User: The target is a steroid delta-isomerase from Propionibacteriales.

Target sequence: MPTRDQVEATVRQYVDAVGRQDLDATVALFAELARQEDPVGTPPNVGREAIRAFFTRANGVPFTTTLTGPLLVTGDHAAVHFTIEVDTGRAEPMVVRVIDLIRVDEDGLIADLRAVVDAG

Starting nanobody, numbered sequentially along the chain: QVQLVESGGGLVQAGGSLKVSCAASGRTSKVYVMAWFRQAPGKEREFVSGISVLGNTNYADSVKGRFTISRDNTKNTVSLQMDSLKPEDTAVYYCAAGERYSAIGPSEGNYDYWGQGTQVTVSS

Folding the sequences together gives this model.
């Protein structure tokens, strides 16, 4: 069982790495056989290779992230709310709202991620 | 309202390639997903591929590995690169757009706006 501090640190590092569009840092936060369903209802990405492909595509789109709302932790699970602002070259960015449900393993790595994603 | 205009259709030999494109205009700040559907004569319109504003994609099984969807959020365009074309790919290809992010899927009800279609014909 990871500690609360480990769970919180991993999740905050994840949102930060995603927002910096740092591909290597983002992928390094996932366990080797992690499962990412992003968004929920789509085929999951399993393993670092599939997860890297996902973020390679996402990082082709200029965006920023902002943590919004509390980071909730129970045991090895967290729920984090953040927004993604997509730069469209216009004055008003497109806003995407995300809640991730994340499970962190004994090594402090993301083992399961499920993203609930909606329009801003 | 959002208006969608397809282009790039035409006649191509089996095994060839073709790219169709769709430009969105009007109130595009809420176009979170864009997709391609197709309809062959006498058949129901079917999902081909979709893409979100964040680059998440979905493909029908029949086109996986042959077709590639891409999106330019600055120009509000979506494109479908179609390689290794087969006569069975002959259809009118329709661009569709949706205001709900969760709607990258095969149901037509997930899409709020539709283009007029562009004909793709693949000869033997």
């Amino acid at each position: 069982m990871p500690t609360r501090d480990q769970v919180e640190a991993t999740v905050r590092q994840y949102v930060d790495a995603v927002g910096r569009q740092d591909l290597d840092a983002t992928v390094a936060l996932f366990a080797e056989l992690a499962r990412q369903e992003d968004p929920v209802g789509t085929p999951p990405n399993v393993g670092r290779e599939a997860i890297r492909a996902f973020f390679t595509r996402a990082n082709g789109v200029p965006f920023t992230t902002t943590l919004t709302g509390p980071l909730l932790v129970t045991g090895d699970h967290a729920a984090v709310h953040f927004t993604i602002e997509v730069d469209t070259g216009r004055a008003e960015p497109m806003v995407v709202r995300v809640i991730d449900l994340i499970r962190v393993d004994e090594d402090g790595l993301i083992a399961d991620l499920r993203a609930v994603v909606d329009a801003g | 309202q959002v208006q969608l205009v397809e282009s790039g259709g035409g006649l191509v030999q089996a095994g060839g390639s073709l790219k169709v494109s769709c430009a969105a205009s009007g109130r595009t700040s809420k176009v979170y997903v864009m997709a391609w559907f197709r309809q062959a004569p006498g058949k129901e319109r079917e999902f081909v591929s979709g893409i979100s504003v964040l680059g998440n994609t979905n493909y029908a099984d029949s086109v996986k590995g042959r077709f590639t969807i891409s999106r330019d959020n600055t120009k509000n365009t979506v494109s479908l690169q179609m390689d290794s074309l087969k006569p069975e790919d002959t259809a009118v290809y329709y661009c569709a757009a949706g205001e709900r992010y969760s709607a990258i899927g095969p149901s037509e009800g997930n899409y709020d706006y539709w283009g007029q279609g562009t004909q793709v014909t693949v000869s033997s």

Expert: All structures and outcomes here are computed predictions, not measurements.

User: What does Leu54Ile/Tyr101Leu do to the starting nanobody?

Expert: It is predicted to destabilize the complex greatly, so the starting design remains the incumbent. Originally, Leu54 in CDR2 rests on the target's Ile84, Val86 and Val96, while Tyr101 in CDR3 covers Val96, Val117 and Asp118. Both replacements are hydrophobic, so shape may matter on these strands, but the variant has no reliable pose to inspect.

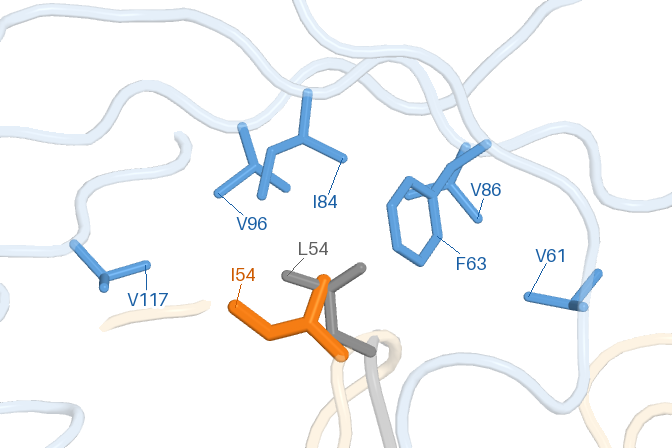
Leu54Ile near target Ile84, Val86 and Val96, with the old side chain gray, the new one orange and target residues blue. Each close-up shows one of several predicted models, with close polar atoms joined by dashes; the text follows the consensus of the predictions, so the two can differ.

User: What about Thr28Phe/Tyr101Met?

Expert: The pair is predicted to destabilize the complex and is dropped. In CDR1, Thr28 only grazes the target's Arg90 and Met94, whereas phenylalanine settles against Arg90. Met101 keeps target Val96 and Val117 but loses Asp118. A flexible chain may cover this patch less well than a broad ring, though either substitution could be responsible.

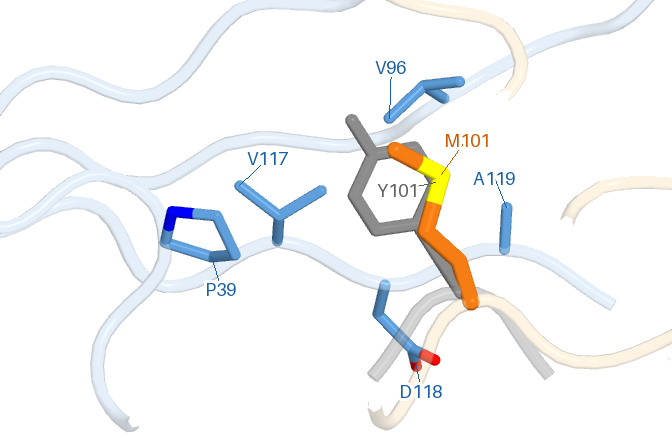
Tyr101Met beside target Val96, Val117 and Asp118.

User: And Thr28Asp/Gly55Tyr?

Expert: This step is predicted to stabilize the complex, and it becomes the incumbent. Asp28 has no lasting target contact. In CDR2, Gly55 hardly reaches the target's Arg57 and Val61, but tyrosine lies against both. Binder Asn56, Asn58 and Asn73 also gain contacts with target Phe54, Pro43 and Thr88, respectively, while binder Val53 loses Val86. The added ring is a plausible cause, although the two substitutions are not separated.

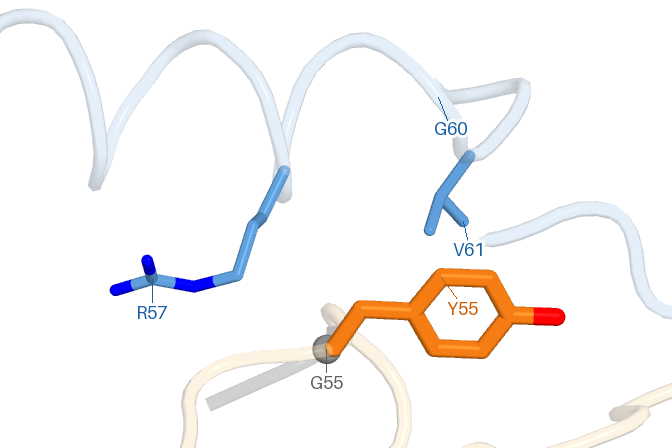
Gly55Tyr with target Arg57, Gly60 and Val61.

User: How does Tyr55Trp/Asn56Thr in CDR2 compare?

Expert: It is predicted to stabilize the complex further, so both substitutions enter the incumbent. Trp55 keeps the packing on target Arg57 and Val61 and adds a hydrogen bond from its backbone to Arg57. Thr56, like the asparagine, touches the target's helical Phe54, and framework Thr74 gains a backbone hydrogen bond to target Arg90. The larger ring may suit arginine's long, flat side chain, and threonine's methyl may suit phenylalanine.

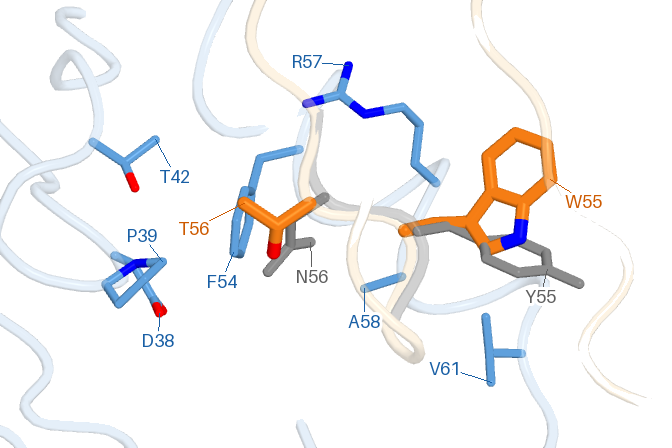
Tyr55Trp/Asn56Thr near target Phe54, Arg57 and Val61.

User: What happens with Leu54Phe/Trp55Gly?

Expert: A large destabilization is predicted, and the incumbent stays. The binder's new Phe54 keeps target Ile84, Val86 and Val96 and forms a backbone hydrogen bond with Ala58, but loses leucine's contact with Phe63. Gly55 retains the bond to target Arg57 without any of tryptophan's packing. Among other losses, binder Tyr101 leaves Val96. Backbone bonds apparently cannot make up for the lost packing.

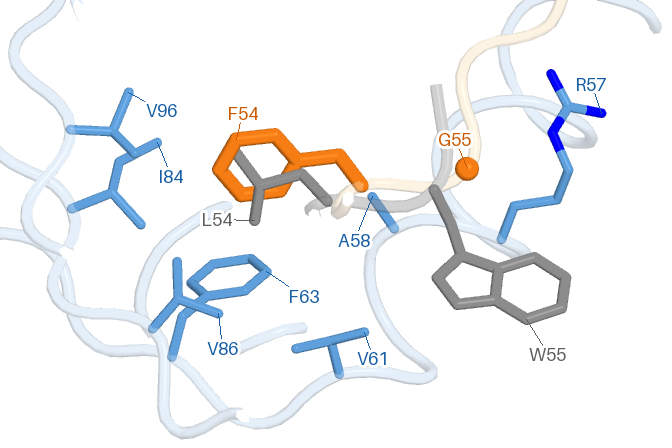
Leu54Phe/Trp55Gly among target Arg57, Val61, Phe63 and Val96.

User: What if the pair is Leu54Phe/Thr56Asn?

Expert: This too is predicted to destabilize the complex severely, and it is set aside. In the incumbent, Leu54 fits among the target's Phe63, Ile84, Val86 and Val96, and Thr56 meets target Phe54. The variant cannot be placed with confidence. Since earlier incumbents accommodate Asn56, I suspect the bulky ring at binder position 54.

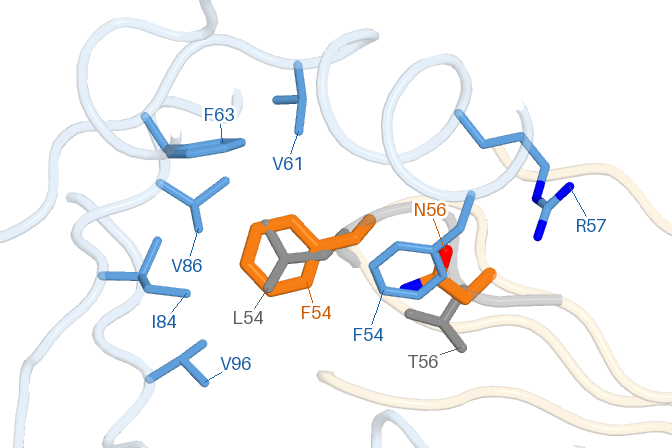
Leu54Phe/Thr56Asn near target Phe54, Phe63, Ile84 and Val86.

User: How does Asn58Lys/Tyr101Val fare?

Expert: The complex is predicted to be much less stable, so neither is kept. Binder Asn58 rests on the target's loop residue Pro43, whereas lysine merely brushes Gly41. Val101 touches target Val117 and Ala119, giving up tyrosine's contacts with Pro39, Val96 and Asp118. The pose shifts, and binder Thr56, Ala103 and Ile104 lose contacts too. Valine may be too short to bridge the target's loop and strands.

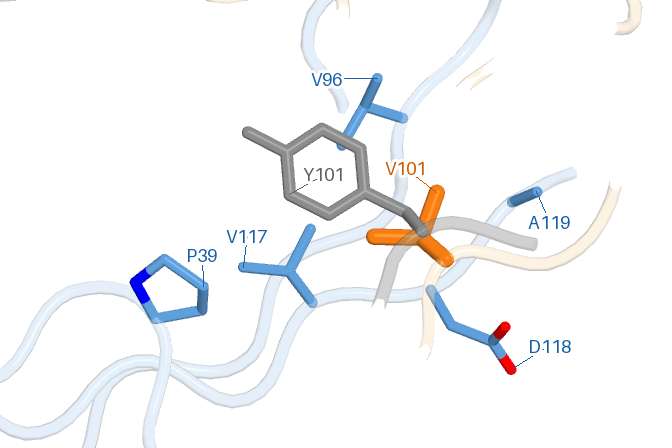
Tyr101Val with target Pro39, Val96, Val117 and Ala119.

User: What is the result of Tyr32Val/Leu54Tyr?

Expert: Strong destabilization is predicted, leaving the incumbent in place. Tyr32 in CDR1 lies across the target's Met94, Val95, Val96 and Ala119 and hydrogen-bonds to the Val95 backbone. Valine's side chain cannot make that bond, while tyrosine at binder position 54 brings bulk and a hydroxyl to a nonpolar site. Either could be costly, but no trustworthy pose emerges to show which.

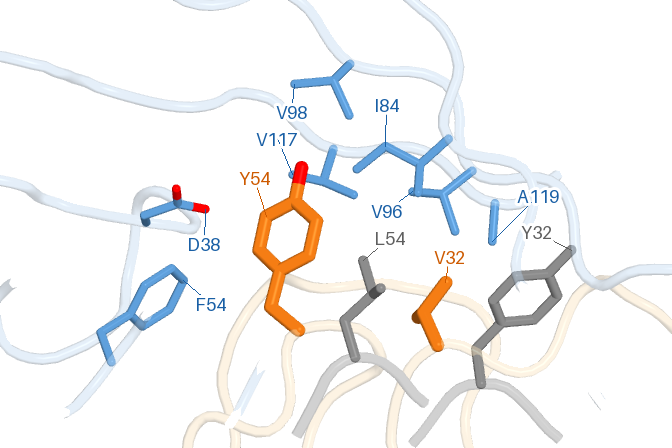
Leu54Tyr/Tyr32Val near target Ile84, Val96 and Ala119.

User: And Thr56Asn/Thr57Ser, both in CDR2?

Expert: Together they are predicted to destabilize the complex, and the incumbent keeps its threonines. Asn56 still meets target Phe54 and even adds a hydrogen bond to the Asp38 backbone. Binder residue 57 only skims target Arg57, before and after. However, binder Ile104 loses its backbone bond to target Thr42. Removing two branched side chains might loosen the loop, but the local contacts do not explain the result.

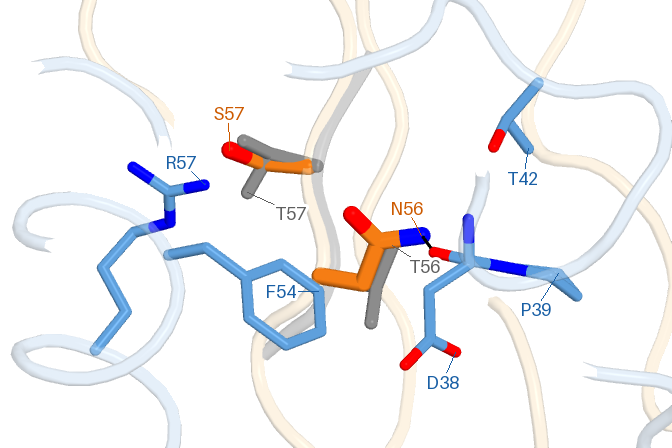
Thr56Asn/Thr57Ser near target Asp38, Phe54 and Arg57.

User: What does Lys30Arg/Ser102Asn do?

Expert: It is predicted to destabilize the complex sharply and is not adopted. Lys30 in CDR1 makes only glancing contact with target Met94, as does Ser102 in CDR3 with target Pro39. The variant has no dependable pose, and such faint contacts leave the size of the effect unexplained.

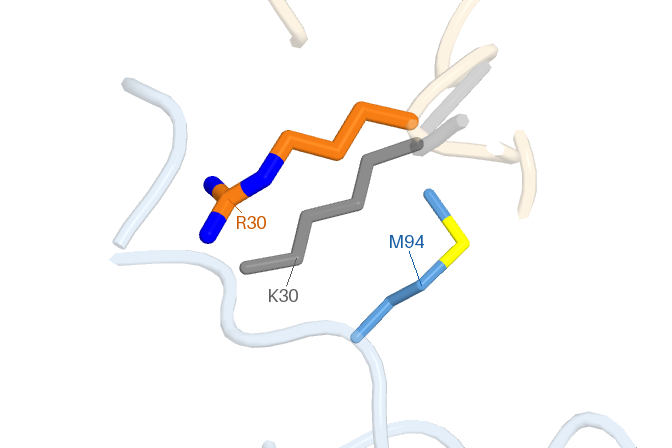
Lys30Arg near target Met94, with the variant laid onto the earlier design's pose.

User: How about Tyr32Met/Leu54Val?

Expert: The prediction is a much less stable complex, so the incumbent stands. Methionine lacks the ring and hydroxyl that Tyr32 uses around target Val95, and valine is a carbon shorter than the Leu54 that reaches target Phe63. No pose is convincing enough to confirm those losses, but hydrophobicity alone seems insufficient for this pair of sites.

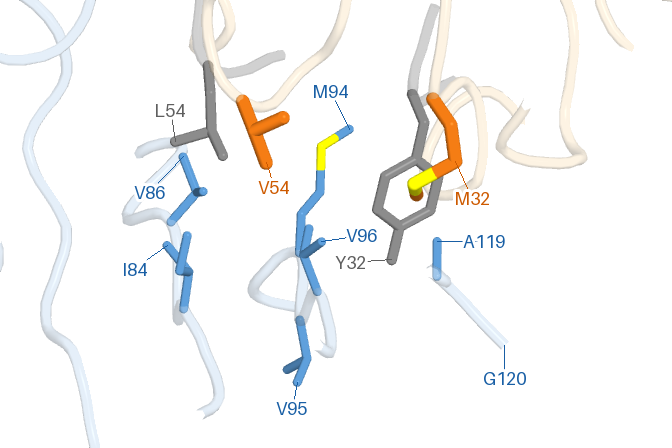
Tyr32Met/Leu54Val beside target Ile84, Val86, Val95 and Val96.

User: What comes of Trp55Asp/Thr56Asn?

Expert: This step is predicted to destabilize the complex greatly and is discarded. Asp55 touches target Arg57 but loses tryptophan's backbone bond to it and the contact with Val61. Asn56 stays on target Phe54. Binder Tyr101 gains Ala119, but Leu54 leaves Val96, and Thr74 and Ile104 lose their bonds to target Arg90 and Thr42. An opposite charge beside the arginine seems a poor replacement for a broad ring.

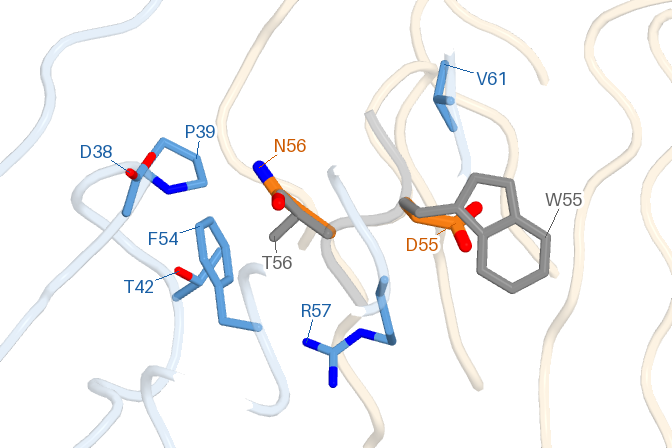
Thr56Asn/Trp55Asp with target Phe54, Arg57 and Val61.

User: And Trp55Gly/Ala103Gly?

Expert: A steep loss of stability is predicted, so nothing carries forward. Gly55 keeps only the backbone bond to target Arg57, and in CDR3, Gly103 loses alanine's contact with target Gly41. Binder Thr56 moves from target Phe54 to Asp38 and Pro39, and Ser29 gains a bond to Arg90, while binder Tyr32 and Asn73 lose packing. Two glycines remove contact surface and probably make both loops floppier.

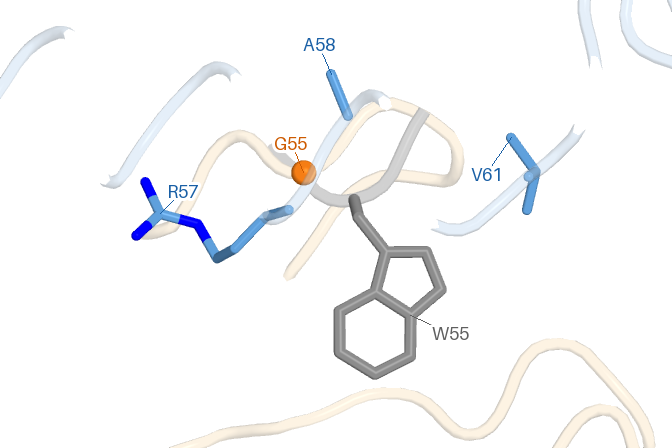
Trp55Gly near target Arg57, Ala58 and Val61.

User: What about Thr57Gly/Tyr101Met?

Expert: These substitutions are predicted to destabilize the complex, and the incumbent is unchanged. Binder Gly57 loses threonine's faint touch on target Arg57. Met101 holds target Val96, Val117 and Asp118 but not Pro39, and binder Ile104 loses its bond to Thr42. As in the earlier step with Met101, methionine covers less than tyrosine, which may contribute.

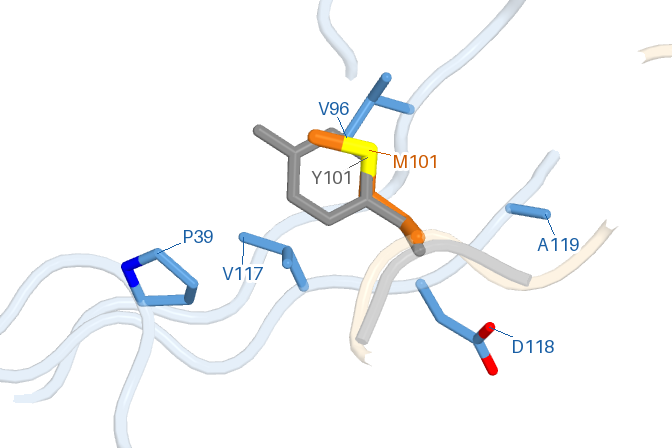
Tyr101Met beside target Pro39, Val96, Val117 and Asp118.

User: How does Val53Leu/Thr56Asn turn out?

Expert: It is predicted to destabilize the complex heavily and is not retained. In the incumbent's CDR2, Val53 nestles against target Val86 and Met94, and Thr56 against target Phe54. The variant's placement is too uncertain to give contacts. Other designs with Asn56 do find a pose, so the longer leucine may be crowding the target's strands.

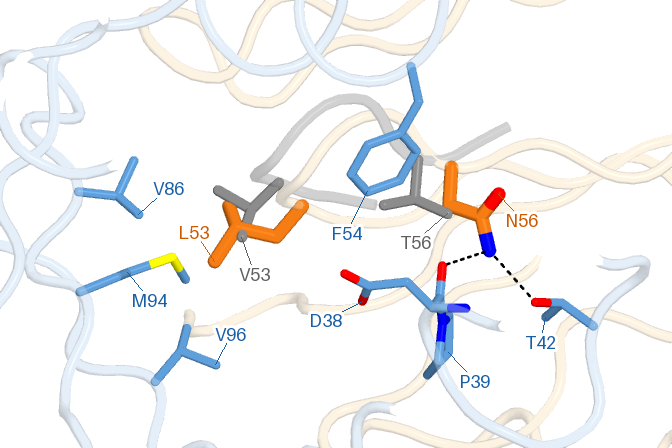
Thr56Asn/Val53Leu near target Phe54, Val86 and Met94.

User: And Tyr32Gln/Trp55Asp?

Expert: Major destabilization is predicted, and the incumbent remains. The step removes two binder rings, one lying along target Met94 to Val96 and the other against Arg57 and Val61. Small or flexible polar side chains probably cannot supply that packing, even though they can form hydrogen bonds. Without a credible pose, the new contacts are unknown.

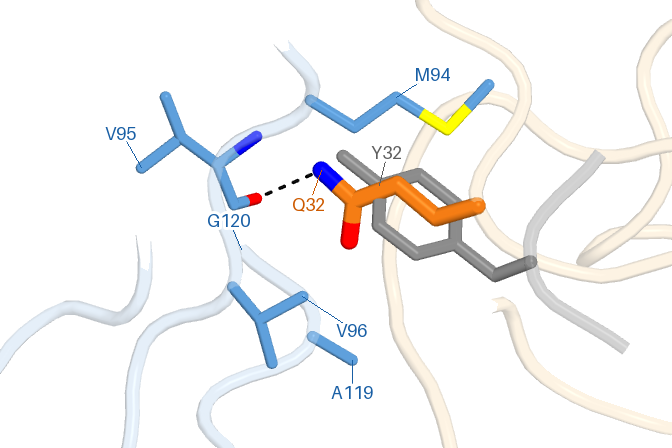
Tyr32Gln with target Met94, Val95, Val96 and Ala119.

User: Which design is best overall?

Expert: The incumbent from the fourth step, which differs from the start by Thr28Asp/Gly55Trp/Asn56Thr. It is predicted to form a far more stable complex, and its interface is modelled with confidence.

Final sequence: QVQLVESGGGLVQAGGSLKVSCAASGRDSKVYVMAWFRQAPGKEREFVSGISVLWTTNYADSVKGRFTISRDNTKNTVSLQMDSLKPEDTAVYYCAAGERYSAIGPSEGNYDYWGQGTQVTVSS

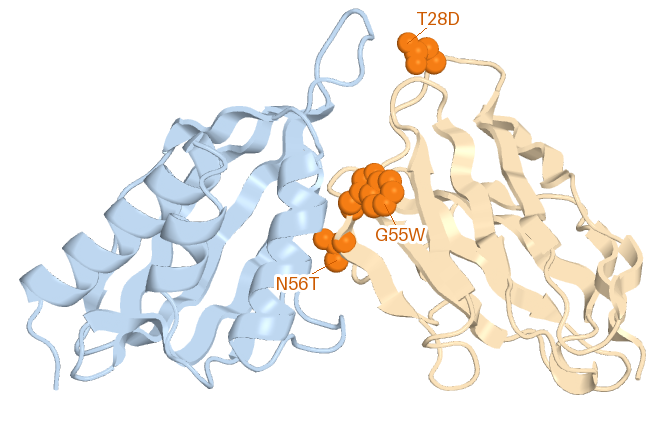
The whole final complex, with the target pale blue, the binder pale orange and side chains that differ from the start as orange spheres.

User: What does this target want from a binder?

Expert: The predictions favor closely fitted hydrophobic cover on the target's strands. That means binder Tyr32 over Met94 to Val96 with its bond to the Val95 backbone, compact Val53 against Val86 and Met94, Leu54 among Phe63, Ile84, Val86 and Val96, and Tyr101 spanning Pro39, Val96, Val117 and Asp118. Beside the target's helix, they favor a large aromatic at binder position 55 against Arg57 and Val61, with tryptophan best when paired with Thr56 on target Phe54. Hydrogen bonds from binder Thr74 and Ile104 to target loops complete the interface.

They disfavor replacing either tyrosine, reshaping Val53 or Leu54, and putting glycine or aspartate at position 55. Every step changes two residues, so these preferences for individual positions remain inferences.